# Substitutions in a nanobody against a Streptomyces putative transposase

The target was a putative transposase from Streptomyces: MRHIAAQQAGLLRGLLPAPVGQAPAHLASLFPTIVVESAARLPVPGITFWANHRWHIHVREDDSADERAFTVLHQLKHIIDHPIRRVTTAFSDADWDALAKHFACLALARELTAASA

Starting nanobody, numbered sequentially along its chain: QVQLVESGGGMVQPGGSLRLSCAASGFPIIFYGMSWVRRAPGKGPEWVSVIMTPPGYISYADSVEGRFTISRDNAKNTLYLQMNSLKPEDTALYYCARPELSPDPWDYGYWGQGTQVTVSS

Predicted complex (target, then binder):
């Protein structure tokens, strides 16, 4: 299951014309139902909800570009996995969140440093 | 743009086998739950099978379980349906379908033209 998330992340990196943190509107070319917006005074890094036939991702305006990019990708993975979460109880909320973090980290690989100790 | 093209249908005797293919373009199938749906003459659409992305979920209609196998090849961007032990009741136009990316996992907004399967003596 984690290897398929890695394939999804790799495909996403190859299909986007720019890093998602610089131009999150490019997600709409792949996922026309997704709209990403910055929100002032958001108490969490991001929220995702369905309204007016679109998925809305709101990201905290004063987070860094790298933090906003991670948030967008983390929420994107939850949107992609939402249908299967509705039909299975095999995995916990923590499992789904760990998978979404894994996906977001891999999709940002070109922006990561090798400096982890 | 999203495009789905089914193939592999034909005429076969009862008890025979067929393998259907659905070539997808304009989107990576790895991001979506993909389904086979069939329409028998004079009837509405009937759900045959679904395969969803990891963690994997596969389901079949009761009428085909044990005889049909859904699969996908993510590298070829292609969905398959292996149909064994075919019965006259399986005669139908078979469609490959992709959902909208929405909270409803069954909201299939994209369909191919279908491939005809005819099971008769």
């Amino acid at each position: 299951m984690r290897h398929i998330a890695a394939q999804q992340a790799g495909l996403l990196r190859g299909l986007l014309p720019a890093p998602v943190g610089q131009a999150p509107a490019h997600l709409a070319s792949l996922f026309p139902t997704i709209v990403v917006e910055s929100a002032a005074r958001l108490p969490v890094p991001g929220i995702t909800f369905w309204a007016n036939h679109r998925w809305h991702i709101h990201v905290r305006e004063d987070d860094s570009a790298d933090e906003r990019a991670f948030t967008v990708l983390h929420q994107l993975k939850h949107i992609i996995d939402h249908p299967i979460r509705r039909v299975t109880t095999a995995f916990s909320d923590a499992d789904w969140d760990a998978l979404a973090k894994h996906f977001a980290c891999l999709a940002l690989a070109r922006e990561l440093t090798a400096a982890s100790a | 743009q999203v495009q789905l093209v089914e193939s592999g249908g034909g005429m076969v005797q009862p008890g025979g086998s067929l393998r259907l293919s659905c070539a997808a373009s304009g989107f990576p199938i790895i991001f979506y739950g993909m389904s086979w749906v069939r329409r028998a003459p004079g009837k509405g659409p009937e759900w045959v099978s679904v395969i969803m992305t990891p963690p994997g979920y596969i389901s079949y209609a009761d009428s085909v379980e044990g005889r049909f196998t859904i699969s996908r090849d993510n590298a070829k961007n292609t969905l398959y349906l292996q149909m064994n032990s075919l019965k006259p009741e399986d005669t139908a136009l078979y469609y490959c379908a992709r959902p909208e990316l929405s909270p409803d996992p069954w909201d299939y907004g994209y369909w191919g033209q279908g491939t005809q399967v005819t099971v008769s003596s």

All structures and binding effects described here were predicted by computation, not measured in a laboratory.

1. The first variant changed binder Tyr32 to His and Leu101 to Asp. Tyr32, in CDR1, had grazed target Leu30 and Phe31. Leu101, in CDR3, had nestled against target Phe31, Ile34 and Ile79, with backbone hydrogen bonds to Thr33 and Trp55. Predicted affinity fell sharply relative to the parent sequence, which was kept. No reliable pose emerged, possibly because a charge suited that greasy patch poorly.

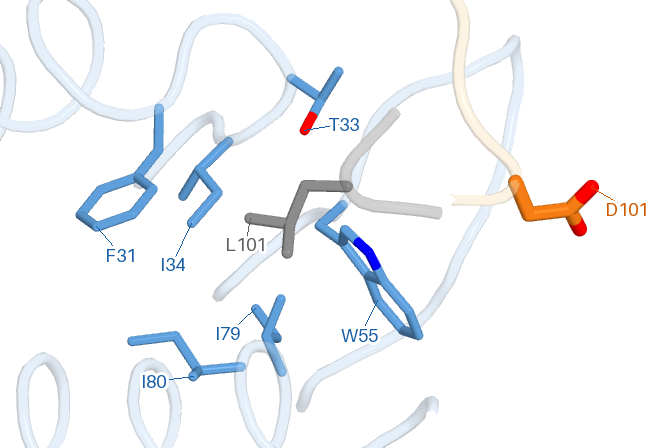
Leu101 to Asp on the parent's pose, with the old side chain gray, the new one orange, and target residues including Phe31, Ile34 and Ile79 blue. Dashes in these pictures mark polar contacts in a single prediction; the text goes by what most predictions agree on, which may be fewer bonds.

2. In CDR3, Ser102 to Gln came with Asp104 to Glu. The serine had rested on target Trp50, and the aspartate had brushed Arg86. The verdict was a probable large impairment. The variant could not be placed with confidence; perhaps the longer side chains crowded the loop.

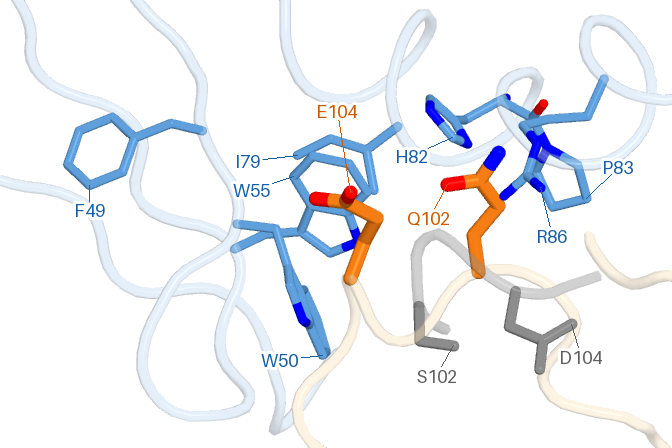
Ser102 to Gln and Asp104 to Glu on the parent's pose, near target Trp50 and Arg86.

3. Tyr57 to Gly, in CDR2, accompanied Ser102 to Asn. The tyrosine had lain against target Ile84 and Val87, the serine against Trp50. With both in the sequence, expected affinity was far lower. The new contacts were uncertain, but losing the ring may have uncovered a hydrophobic surface.

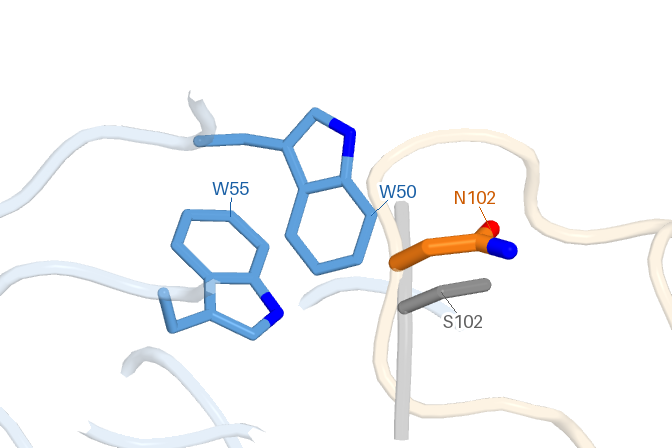
Ser102 to Asn beside target Trp50 and Trp55.

4. Binder Phe31 to Ala, in CDR1, was paired with Ser102 to Thr. The phenylalanine had touched target Gln8, Phe31 and Ile80, and the serine Trp50. The change greatly decreased computed affinity. No dependable pose resulted, and alanine was plausibly too small to replace the ring.

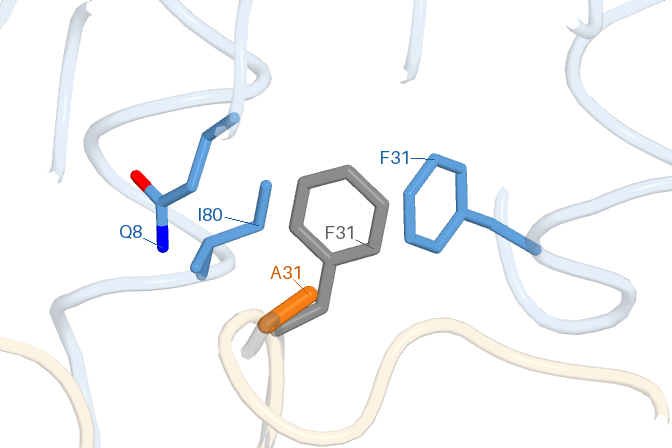
Binder Phe31 to Ala on the parent's pose, near target Gln8, Phe31 and Ile80.

5. Next came Met52 to Phe, in CDR2, and Leu101 to Val. The methionine had met target Ile84 and Val87, the leucine the patch around Ile79. For this variant, predicted affinity dropped steeply. Its placement was unresolved, though short, branched valine may have failed to fill the patch.

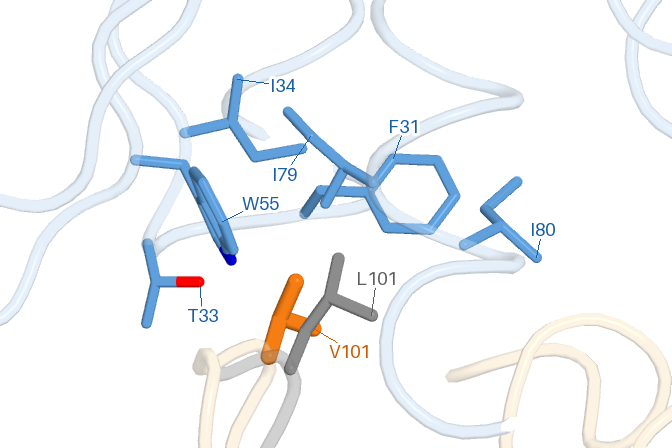
Leu101 to Val near target Phe31, Ile34 and Ile79.

6. Pro103 to Ile and Pro105 to Leu altered CDR3. Pro103 had sat against target Trp50 and Trp55, with a backbone hydrogen bond to Arg86, while Pro105 had touched target Pro83 and Arg86. A severe impairment was predicted. There was no convincing pose, perhaps because the rigid prolines had held the loop in shape.

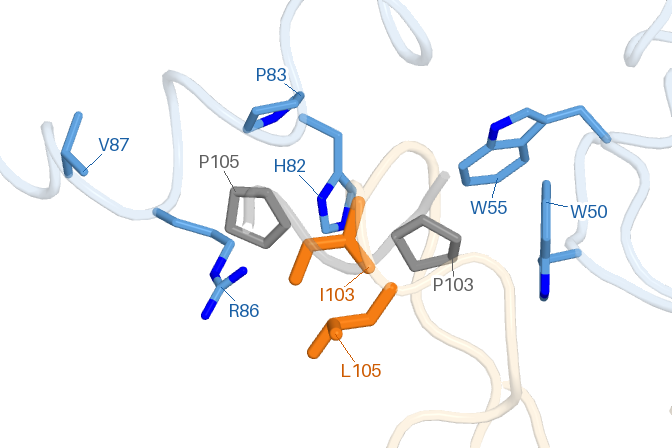
Pro103 to Ile and Pro105 to Leu near target Trp50, Trp55, Pro83 and Arg86.

7. Met52 to Tyr was combined with Trp106 to Tyr, in CDR3. Both old residues had contacted target Val87, and the methionine also Ile84. Once these were in, expected affinity was lower, though less drastically than in earlier variants. With no trustworthy pose, contacts could not explain the loss.

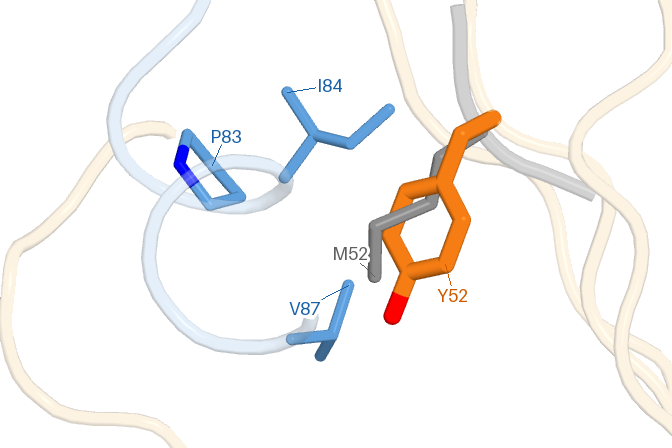
Met52 to Tyr near target Pro83, Ile84 and Val87.

8. Gly56 to Asp and Tyr57 to Leu changed neighbors in CDR2. The glycine had skimmed target Ile84, and the tyrosine had covered Ile84 and Val87. The pair cut modelled affinity heavily. The pose was uncertain; the loop may have needed glycine's flexibility, tyrosine's ring or both.

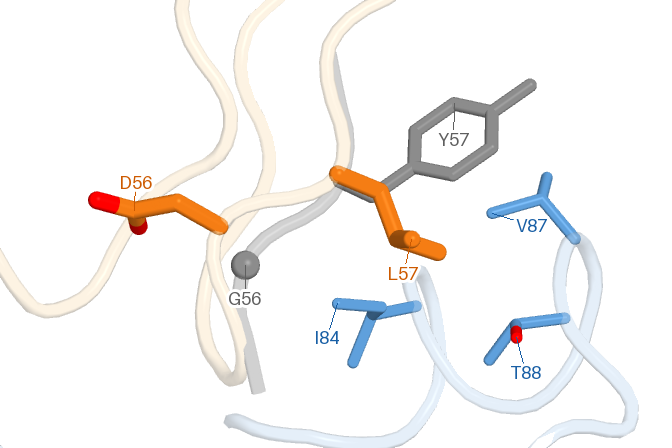
Gly56 to Asp and Tyr57 to Leu on the parent's pose, near target Ile84, Val87 and Thr88.

9. Pro55 to Lys, in CDR2, joined Leu101 to Lys. The proline had touched target Met1, Ile84, Phe91 and Trp96, and the leucine the Ile79 patch. Predicted affinity fell far below that of the parent sequence. No clear binding mode emerged, plausibly because both charges faced nonpolar surfaces.

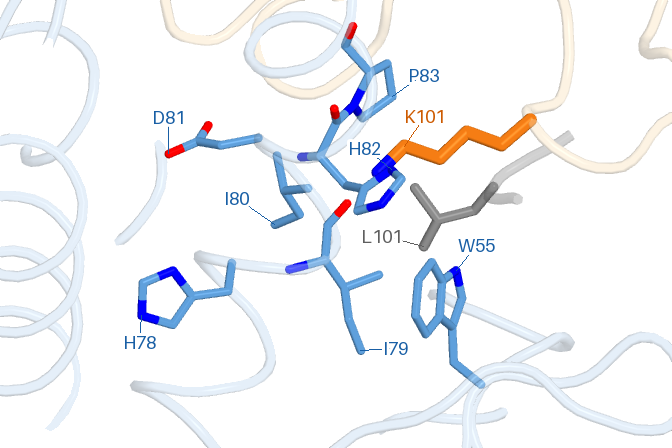
Leu101 to Lys on the parent's pose, near target Trp55, Ile79 and Pro83.

10. Binder Phe31 to Ser went with Met52 to Leu. The ring had leaned on target Gln8, Phe31 and Ile80, the methionine on Ile84 and Val87. The result was a probable major impairment. New contacts could not be assigned, but serine, like alanine, may have left a gap.

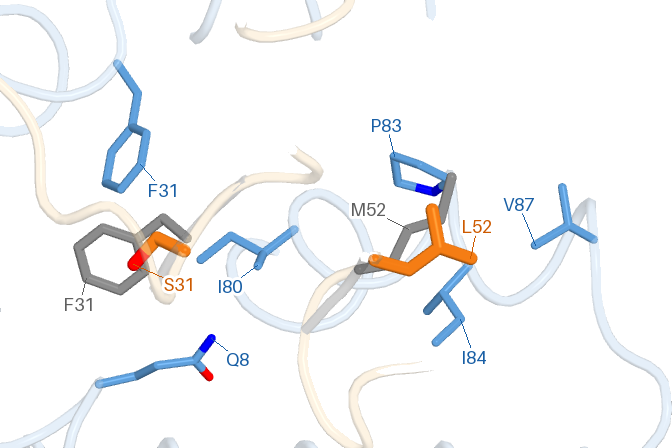
Binder Phe31 to Ser and Met52 to Leu on the parent's pose, near target Gln8, Ile80, Ile84 and Val87.

11. Thr53 to Tyr, in CDR2, came with Pro103 to Tyr. The threonine had lightly touched target Gln8, Asp81 and Ile84, while the proline had adjoined Trp50 and Trp55. With both tyrosines present, expected affinity was much lower. No pose was reliable, and the bulky rings may have lacked room.

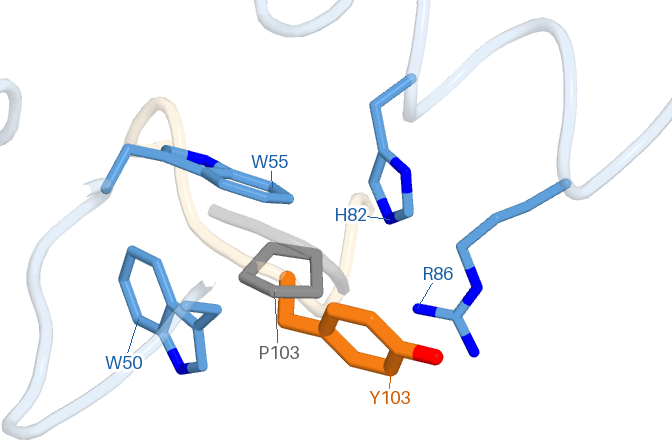
Pro103 to Tyr near target Trp50, Trp55, His82 and Arg86.

12. Ile30 to Leu and Phe31 to Leu altered CDR1. The isoleucine had contacted target Ile4, Gln7 and Gln8, with a backbone hydrogen bond to Gln8, and the phenylalanine target Gln8, Phe31 and Ile80. These substitutions strongly decreased predicted affinity. The binder had no settled placement, suggesting that shape mattered here as well as greasiness.

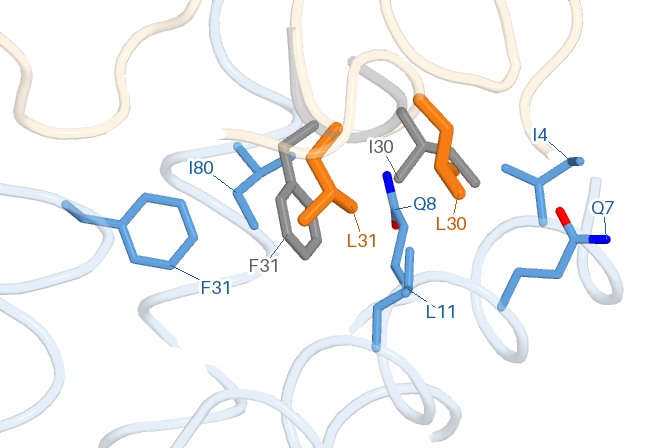
Binder Ile30 to Leu and Phe31 to Leu on the parent's pose, near target Ile4, Gln8 and Ile80.

13. Leu101 to Gln and Pro103 to Met replaced the residues facing the target's Ile79 patch and its Trp50 and Trp55. Computed affinity plunged, so the starting design remained the parent sequence. The pose was unresolved; added polarity or a looser loop could have been responsible.

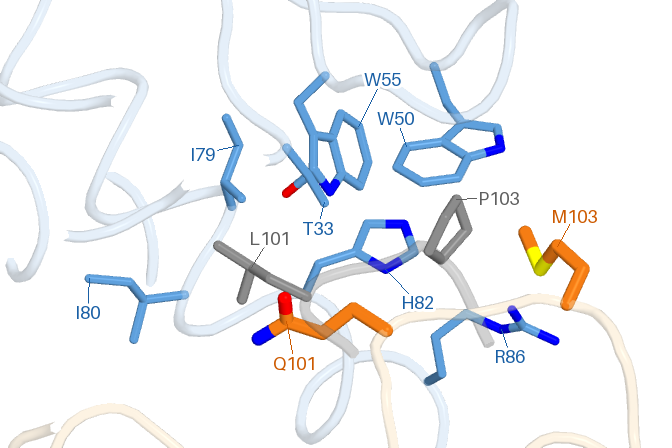
Leu101 to Gln and Pro103 to Met on the parent's pose, near target Trp50, Trp55 and Ile79.

14. Pro28 to Tyr, in CDR1, accompanied Pro54 to Leu, in CDR2. The first proline had rested on target Leu11 and Leu15, the second on Met1 and Ile4. This was a probable improvement, and it became the parent sequence. Both new residues kept those partners, and Leu54 also reached target Ile84. Binder Phe31 gained target Leu11, and binder Tyr57 a hydrogen bond to target Thr88. Binder Pro55 traded target Met1 and Ile84 for Ile4, which binder Ile30 released. The larger side chains may have covered the hydrophobic helices better, though neither was tested alone.

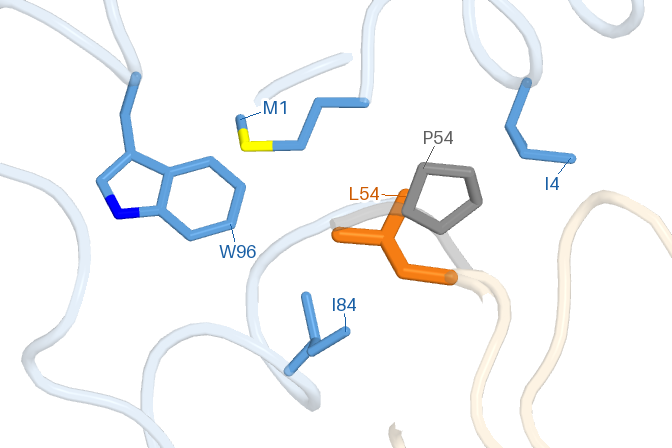
Pro54 to Leu near target Met1, Ile4, Ile84 and Trp96.

15. Met52 to Tyr returned, now with Tyr108 to Ile in CDR3. The methionine had touched target Ile84 and Val87, while Tyr108 had made no lasting target contact. Once both were in, expected affinity was higher, and both were carried forward. Tyr52 kept the old contacts and added target Pro83, while Ile108 found no steady partner. The ring may have helped, but it had also appeared in variant 7, so the accompanying substitution or the changed parent sequence probably mattered.

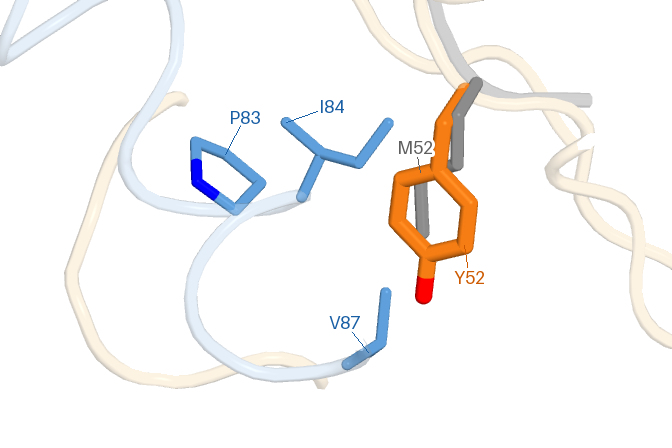
Met52 to Tyr beside target Pro83, Ile84 and Val87.

16. Tyr52 to Trp was paired with Leu101 to Met. The tyrosine had covered target Pro83, Ile84 and Val87. The leucine by now touched target Ile79 and Pro83, with a backbone hydrogen bond to Trp55. The change increased predicted affinity and was kept. Trp52 held target Ile84 and Val87, while Met101 contacted target Phe31, Ile34 and Ile79, with backbone hydrogen bonds to Thr33 and Trp55. Binder Pro103 regained its backbone bond to target Arg86 and binder Pro105 its contact with target Pro83, although binder Leu54 lost target Ile4. Flexible, nonpolar methionine may have reseated CDR3, but its effect could not be separated from the tryptophan's.

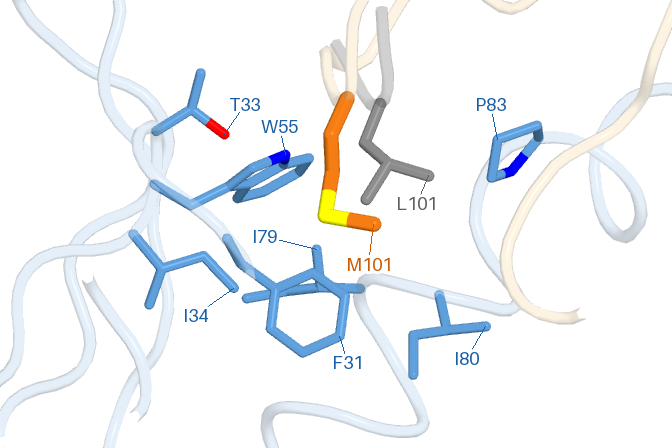
Leu101 to Met near target Phe31, Thr33, Ile34, Trp55 and Ile79.

Variant 16 was the best design overall, predicted to bind far better than the start. It carried Pro28 to Tyr, Met52 to Trp, Pro54 to Leu, Leu101 to Met and Tyr108 to Ile.

Final sequence: QVQLVESGGGMVQPGGSLRLSCAASGFYIIFYGMSWVRRAPGKGPEWVSVIWTLPGYISYADSVEGRFTISRDNAKNTLYLQMNSLKPEDTALYYCARPEMSPDPWDIGYWGQGTQVTVSS

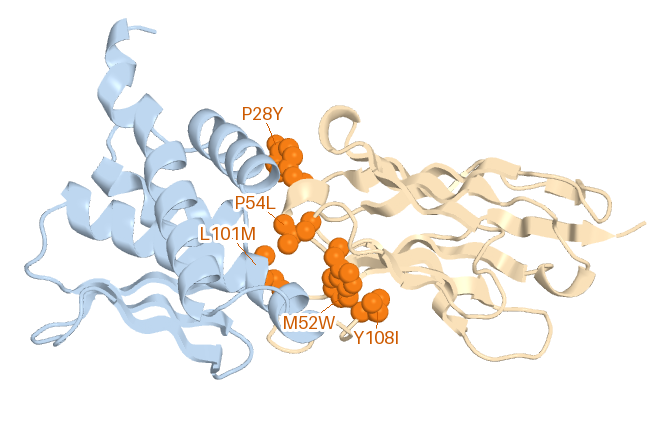
The final complex, with the target pale blue, the binder pale orange and side chains that differ from the start as orange spheres.

For this target, the predictions favored broad hydrophobic contact from all three loops, although paired substitutions left each individual preference tentative. In CDR1, that meant Tyr28 on target Leu11 and Leu15, with Ile30 and an aromatic Phe31 around target Gln8. In CDR2, it meant large side chains at Trp52, Leu54 and Tyr57 around target Ile84, with the tyrosine hydrogen bonding to target Thr88. In CDR3, it meant a long nonpolar residue at 101 for target Phe31, Ile34 and Ile79, a small Ser102 beside target Trp50, and prolines at 103 and 105.

The predictions disfavored variants with charged, polar or shorter side chains at binder position 101, no ring at 31 or 57, a larger residue at 102, or replacements for those CDR3 prolines.